# Designing an antibody Fv against a Brevibacillus WYL domain-containing protein

The target, a WYL domain-containing protein from Brevibacillus (possibly one domain of it): MSKQLQRAIARKEQIQIIYLGRTGEATQRIIRPLELAGDRLKAYCLTRKAPRVFAISNILAIQPVVSMRVV

The starting Fv, with its heavy chain (HC) and light chain (LC): VH: EVQLVESGGGLVQPGGSLRLSCATSGFTFSKYWMSWVRQAPGKGLVWIGEVGPGGGLTNYTPSLKDQFTISRDNAKNTLYLQMNSLRAEDTAVYYCTRVSPPDDDDLINWLEYWGQGTLVTVSS VL: DIQMTQSPSSLSASVGDRVTITCRASQDIFKNLNWYQQKPGKAPKLLIYYADKLQSGVPSRFSGSGSGTDFTFTISSLQPEDIATYYCQQSYGKIFTFGQGTKLEIK

Computed backbone of the complex, before any changes:
């Protein structure tokens, strides 16, 4: 479980992730991480405008939010 | 119409190996996760594992991981279960299942369609 | 692994009765809980997915509810063809697990 996720939760920050879902395609998401539970991350996904639960093992990359690349 | 037809079951000696097949039709096979579930006589359902649409992603029940390998041939629309080092407790009906349509959301999954099952009996 | 505990293990009821089966998860699984029916000698069949959504073609007397760790499956008016074993199954984890099953018989 990444220190980056824990820090973002504590600071109520938005982060950018590259996520590999069950479709097999990697997508970029902007999320507000909320809670960690085992291999699961509860978050609000700003890209999808919905609450989501991500599998942490399927997060390919984490970055701070910077100038946006829209996907 | 979605169809899943398992085959390859039968009698096998302890320590033996067996490969089960699941022939599929009525859907675009290469777009779905596929799974195997077994049921020993008089017992409950046990999930074995699954394989992703491309064949490279797998998840297994940990106690079964070293004994079973799930694979697929998308050109033949066929799912496989390779079973090795079989023991009496592996005697079961083995079901092929199609997992719900994949989407961005990993957490909304169900075993939507099931085959009729094929019986594997491990006995000397 | 996430353990699923069903209650009761078996029950008998009369035609027309309301039947309730419960399933408890060893951890929060949100609504990632499915219900299956297995009639004697047949393959399992999906009835309910995502805790409370009815699969196409399933009679409306079947329903589900719950979230978190506690889930309920209900048959509003039991029919003779509902003799089966019912299984809950979690799909929250990478490893799916079933409850032990509930065998339903008609008096």
């Amino acid at each position: 479980m990444s220190k980056q996720l824990q820090r973002a939760i504590a600071r109520k920050e938005q982060i950018q992730i590259i996520y590999l879902g069950r479709t097999g395609e990697a997508t970029q998401r902007i999320i507000r991480p909320l809670e960690l539970a085992g291999d699961r991350l509860k978050a609000y996904c700003l890209t999808r405008k919905a609450p989501r639960v991500f599998a942490i093992s399927n997060i390919l990359a984490i970055q701070p939010v910077v100038s946006m690349r829209v996907v | 119409e979605v169809q899943l037809v398992e085959s390859g079951g039968g009698l096998v000696q302890p320590g033996g190996s067996l490969r089960l097949s699941c022939a599929t039709s009525g859907f675009t096979f290469s777009k779905y996760w596929m799974s195997w579930v077994r049921q020993a006589p008089g017992k409950g359902l046990v999930w074995i594992g699954e394989v992703g649409p491309g064949g490279g992603l797998t998840n297994y029940t940990p106690s079964l991981k070293d004994q079973f390998t799930i694979s697929r041939d998308n050109a033949k629309n066929t799912l496989y279960l390779q079973m090795n080092s079989l023991r009496a407790e592996d005697t079961a009906v083995y079901y092929c299942t199609r997992v719900s349509p994949p989407d961005d959301d990993d957490l909304i999954n169900w075993l939507e369609y099931w085959g009729q099952g094929t019986l594997v009996t491990v006995s000397s | 692994d996430i353990q699923m505990t069903q209650s009761p293990s078996s029950l008998s009821a009369s035609v027309g009765d309301r039947v309730t089966i419960t399933c408890r998860a060893s951890q929060d699984i949100f609504k990632n809980l499915n219900w299956y029916q297995q009639k004697p000698g047949k393959a399992p069949k999906l009835l309910i997915y995502y805790a409370d959504k009815l699969q196409s073609g399933v009679p409306s007397r079947f329903s589900g509810s719950g979230s978190g760790t506690d889930f309920t499956f209900t048959i509003s008016s039991l029919q003779p063809e509902d003799i089966a074993t019912y299984y809950c199954q979690q799909s929250y984890g990478k490893i799916f697990t079933f409850g032990q099953g509930t065998k339903l018989e008609i008096k």

The site is rich in positive charge. Target Arg29, Arg40, Lys42 and Arg52 lie on strands, along with Tyr19 and Val53, while Arg22 and Arg48 sit in loops. Antibody residues are marked HC or LC and numbered sequentially along each chain; unmarked residues are the target's.

All structures and binding outcomes here are predicted from modelled complexes, not measured. Each round is compared with the baseline, the best design up to that point.

## Around Arg22 and Lys42

HC Trp33, in CDR-H1, rests against Arg22 and hydrogen-bonds to its backbone, while LC Asp28, in CDR-L1, forms a salt bridge with Lys42. Is it correct to say that HC W33Y/LC D28W outperforms the starting design?

No, it is predicted to underperform, and the baseline stands. The variant has no reliable pose, so its contacts cannot be read. Giving up two polar interactions at once may be the cost.

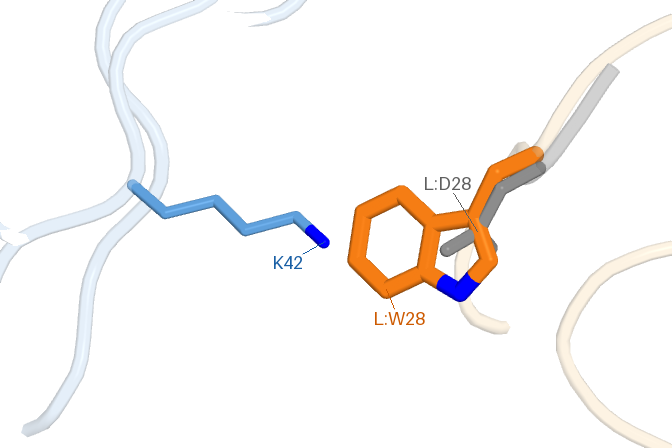
LC D28W near Lys42, with the variant laid onto the earlier pose, the old side chain gray, the new one orange and target residues blue. Throughout, dashed lines are the polar contacts of just the one model drawn; only those that persist from model to model count as bonds in the text.

HC Trp33 still holds Arg22, and LC Asn32, in CDR-L1, has no steady contact. How would HC W33Y/LC N32Y change the interaction?

It would greatly strengthen predicted binding, and both mutations enter the baseline. HC Tyr33 still lies against Arg22, while LC Tyr32 packs on Val53 and hydrogen-bonds to its backbone. HC Asp106 gains a salt bridge with Arg52, and HC Asn109 loses its hold on Arg22. The new anchor at Val53 is a plausible cause, though this round cannot separate the mutations.

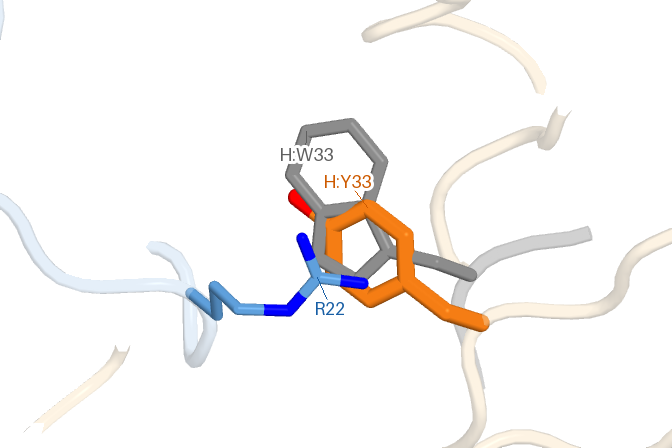
HC W33Y beside Arg22.

HC Pro101, in CDR-H3, makes no steady contact with the target. Should I expect HC P101V to leave binding intact, or change it?

Expect a change for the better; the mutation is carried forward. The valine makes no steady contact either, but HC Asp106 gains a hydrogen bond to the Arg22 backbone and LC Lys94 now touches Asp39. Removing proline's backbone constraint may let the loop settle more comfortably.

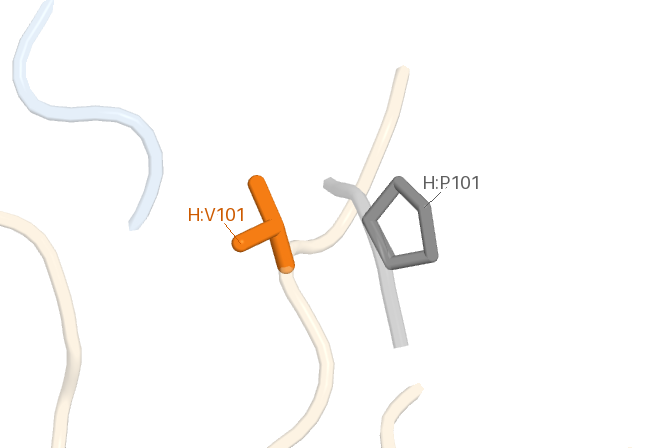
HC P101V, with no target residue close enough to be drawn.

LC Asp28 still pairs with Lys42. Does LC D28W alone outperform this baseline?

Yes, it is predicted to bind better, and it is kept. The indole lies against Lys42 and Val53, and covering their hydrocarbon surfaces is probably worth more than an exposed salt bridge. Both mutations of the first round are now in the baseline, so their effect evidently depends on the surrounding residues.

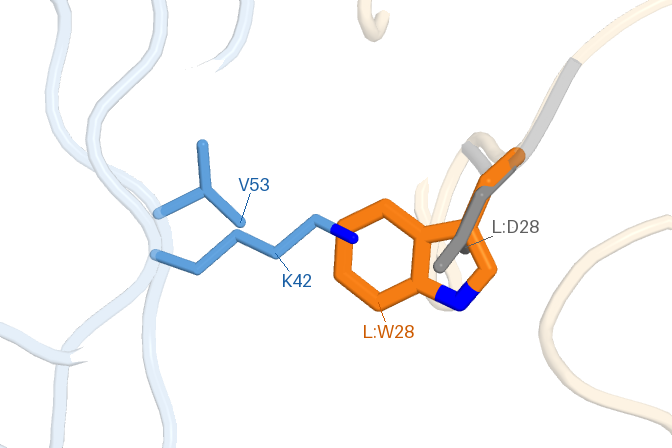
LC D28W beside Lys42 and Val53.

## CDR-H3 and the arginine cluster

HC Asp104 forms salt bridges with Arg29, Arg48 and Arg52, and HC Asn109 only grazes Arg22. What would HC D104E/N109Y do to the interaction?

It would weaken predicted binding sharply, and the pair is dropped. HC Glu104 keeps the charge but merely brushes Arg48. HC Tyr109 packs and hydrogen-bonds with Arg22, while HC Asp106 loses that arginine and HC Pro102 loses Thr23. The longer acid may fit poorly, or the tyrosine may crowd the loop.

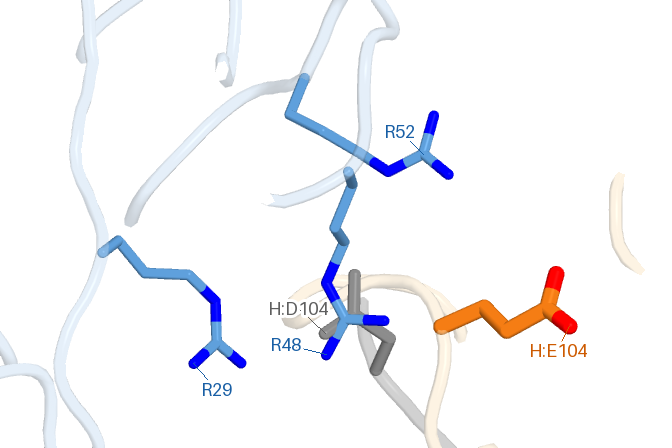
HC D104E among Arg29, Arg48 and Arg52.

With HC Asp104 still bridging those three arginines, should I expect HC D104W to preserve binding or alter it?

Expect it to stay about intact; the baseline is unchanged. The salt bridges vanish, but the tryptophan lies against Arg48 and keeps a backbone hydrogen bond to Arg52, and HC Asn109 regains Arg22. These contacts may compensate, which suggests that lost salt bridges alone do not explain the previous round.

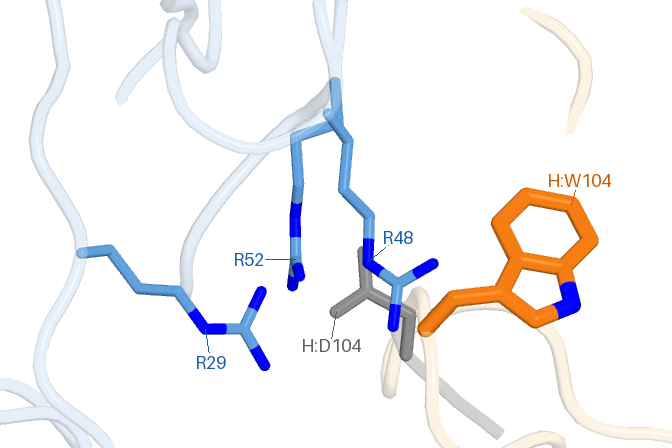
HC D104W among Arg29, Arg48 and Arg52.

## CDR-L3 at Asp39 and Arg40

LC Lys94 rests against Asp39. Is it fair to say that LC K94S outperforms the baseline?

No, it is predicted to fall far short, and the lysine stays. Serine leaves Asp39 and only skims Arg40, and HC Pro102 loses Thr23. Lysine's reach and positive charge probably suit this acidic spot in an otherwise basic site.

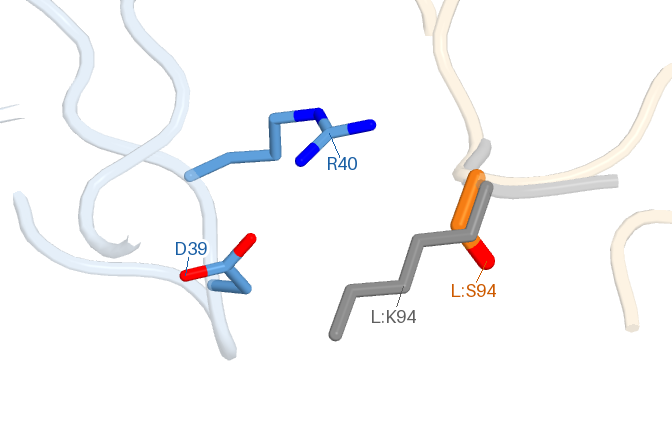
LC K94S near Asp39 and Arg40.

LC Tyr92 packs against Arg40 and Val53, and its backbone hydrogen-bonds to Arg40. How would LC Y92F affect the interaction?

It would make predicted binding much weaker, so it is set aside. Phenylalanine keeps all those contacts, although HC Asp104 and HC Asp106 lose backbone-mediated hydrogen bonds to Arg29 and Arg22, respectively. The local contacts do not explain so large a loss; the hydroxyl may help position the loops.

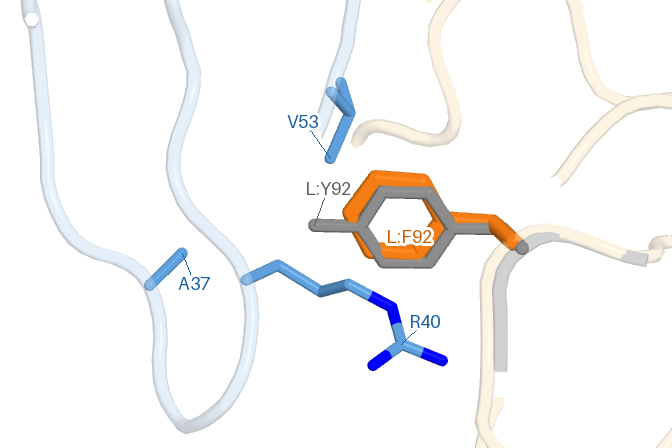
LC Y92F near Ala37, Arg40 and Val53.

## Both chains at Arg22, Arg48, Arg52 and Val53

HC Tyr33 lies against Arg22, and LC Tyr50, in CDR-L2, just brushes Arg48. Would HC Y33G/LC Y50D leave binding as it is?

No, expect a large change for the worse; neither mutation is kept. Neither new residue makes steady contact, the pose shifts, and HC Asp104 loses Arg29. Glycine removes the ring beside Arg22 and the added acid finds no partner, so either may contribute.

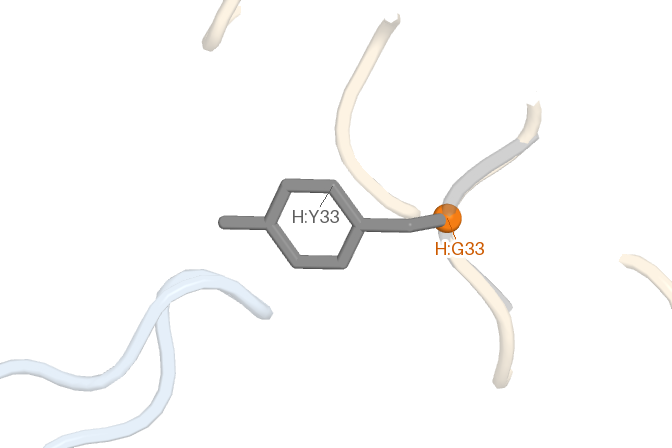
HC Y33G, with the old binder laid onto the new pose and no target residue close enough to be drawn.

HC Asp105, in CDR-H3, forms salt bridges with Arg48 and Arg52, while LC Gly93, in CDR-L3, grazes Arg40. Does HC D105Q/LC G93P outperform the baseline?

It does not: predicted binding is far poorer, and the pair is discarded. The glutamine offers only a hydrogen bond to Arg52, the proline meets Ala55, and in a shifted pose HC Asp104 loses Arg29. The missing charge or a stiffer CDR-L3 could be responsible.

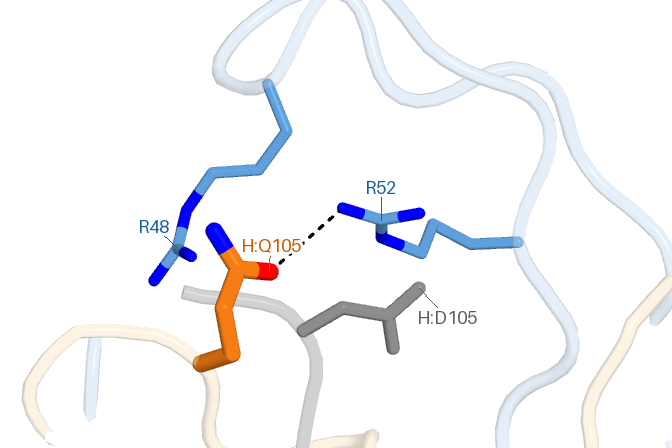
HC D105Q near Arg48 and Arg52, with the old binder laid onto the new pose.

LC Tyr32 packs on Val53 and hydrogen-bonds to its backbone. How would LC Y32L change the interaction?

It would weaken it severely in the prediction, and the tyrosine stays. No dependable pose emerges. Leucine is hydrophobic but has neither ring nor hydroxyl, so it probably cannot supply the same anchor.

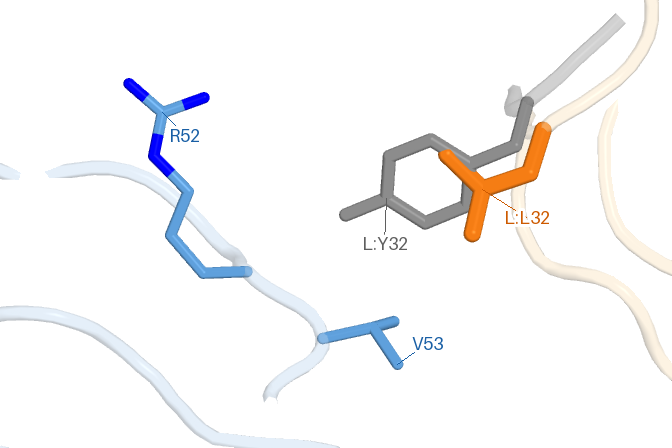
LC Y32L near Arg52 and Val53.

HC Asp105 pairs with Arg48 and Arg52, and LC Trp28 covers Lys42 and Val53. Should I expect HC D105N/LC W28D to leave binding intact, or change it?

Expect it to become much worse; the baseline holds. Asparagine rests against Arg52 without salt bridges, and LC Asp28 makes no steady contact. Undoing the fourth round's gain likely accounts for some of the loss, and the missing charge may add to it.

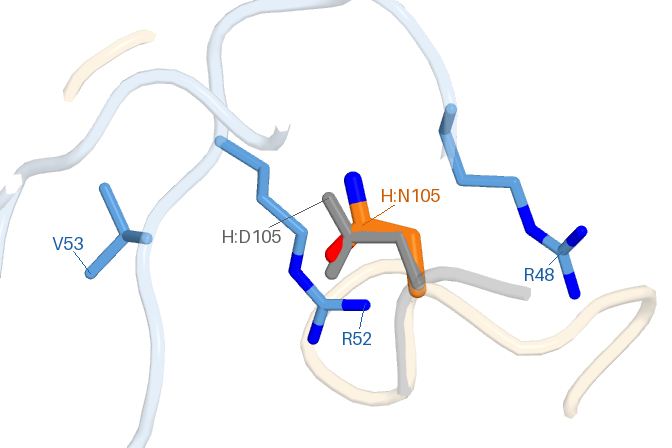
HC D105N near Arg48, Arg52 and Val53.

HC Lys31, in CDR-H1, has no steady contact, and HC Asn109 only grazes Arg22. Is it correct that HC K31S/N109V outperforms the baseline?

Correct, it is predicted to bind better, and both mutations are adopted. HC Ser31 makes no steady contact, HC Val109 packs against Arg22, and HC Asp106 gains a hydrogen bond to Asn58, though LC Phe30 loses Val53. Compact packing and one less positive charge facing a basic target could both help.

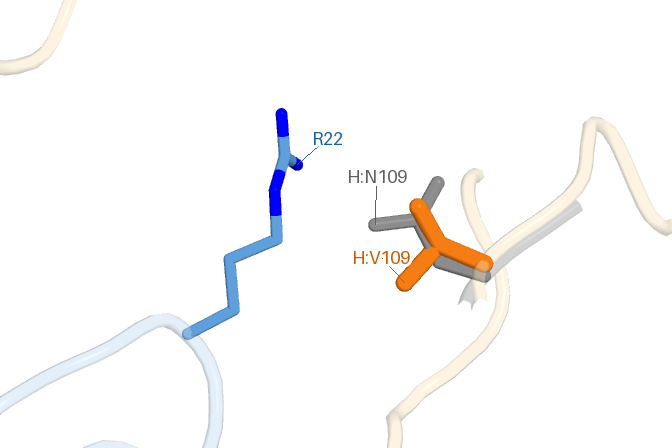
HC N109V beside Arg22.

LC Tyr32 still contacts both Val53 and its backbone. What would LC Y32F do to the interaction?

It would greatly weaken predicted binding, and it is not kept. As with leucine, the pose is uncertain. Only the hydroxyl is removed here, which points to the hydrogen bond with the Val53 backbone as the key feature.

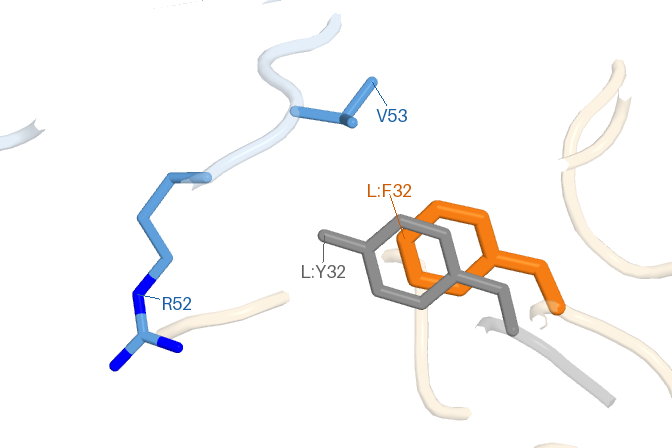
LC Y32F near Arg52 and Val53.

HC Pro102, in CDR-H3, rests on Arg22, and LC Tyr92 contacts Arg40 and Val53. Should I expect HC P102K/LC Y92F to preserve binding or alter it?

Expect a large change for the worse; the baseline remains. The lysine only brushes Thr23, the phenylalanine keeps Arg40 but loses Val53, and HC Asp104 loses its salt bridge with Arg29. LC Y92F was costly alone, so any further harm from a positive charge near Arg22 is uncertain.

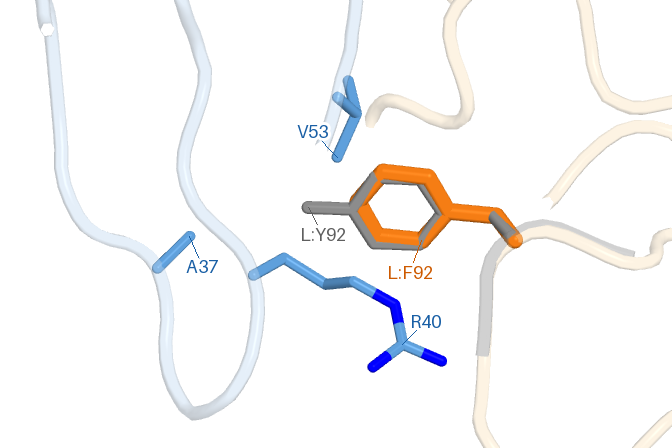
LC Y92F near Ala37, Arg40 and Val53.

## What this target wants from a binder

The best design carries HC K31S/W33Y/P101V/N109V and LC D28W/N32Y. It has a confidently modelled interface and is predicted to bind far better than the start.

Its sequences: VH: EVQLVESGGGLVQPGGSLRLSCATSGFTFSSYYMSWVRQAPGKGLVWIGEVGPGGGLTNYTPSLKDQFTISRDNAKNTLYLQMNSLRAEDTAVYYCTRVSVPDDDDLIVWLEYWGQGTLVTVSS VL: DIQMTQSPSSLSASVGDRVTITCRASQWIFKYLNWYQQKPGKAPKLLIYYADKLQSGVPSRFSGSGSGTDFTFTISSLQPEDIATYYCQQSYGKIFTFGQGTKLEIK

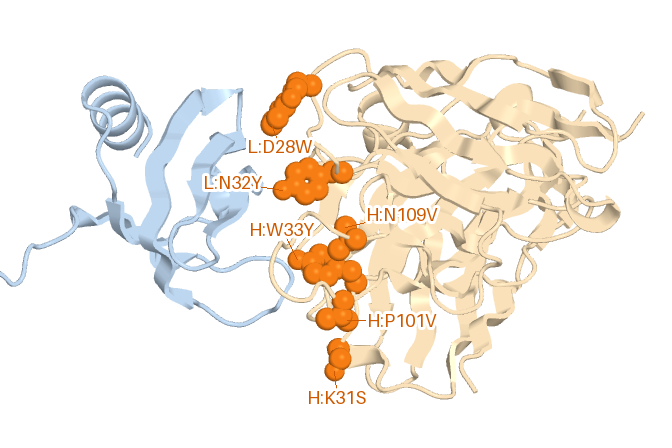
The final complex, with the target pale blue, the binder pale orange and side chains that differ from the start as orange spheres.

The predictions favor aromatic cover around Val53: tryptophan at LC 28, which also lies on Lys42, and tyrosines at LC 32 and LC 92, both with their hydroxyls. They also favor the long, positive LC Lys94 beside Asp39.

On the heavy chain, the favored arrangement surrounds Arg22 with Tyr33, Pro102 and Val109 for packing and Glu50 for a salt bridge, with valine preferred to proline at HC 101. HC Asp104, Asp105 and Asp106 meet the arginine cluster, and the last also hydrogen-bonds to Tyr19 and Asn58. Charge is not essential everywhere, since tryptophan does about as well at HC 104.

The clearest things to avoid are phenylalanine or leucine at LC 32, phenylalanine at LC 92 and serine at LC 94. Neutral amides at HC 105, glycine at HC 33 and the other mutations seen only in losing pairs also call for caution, though their individual effects are unresolved.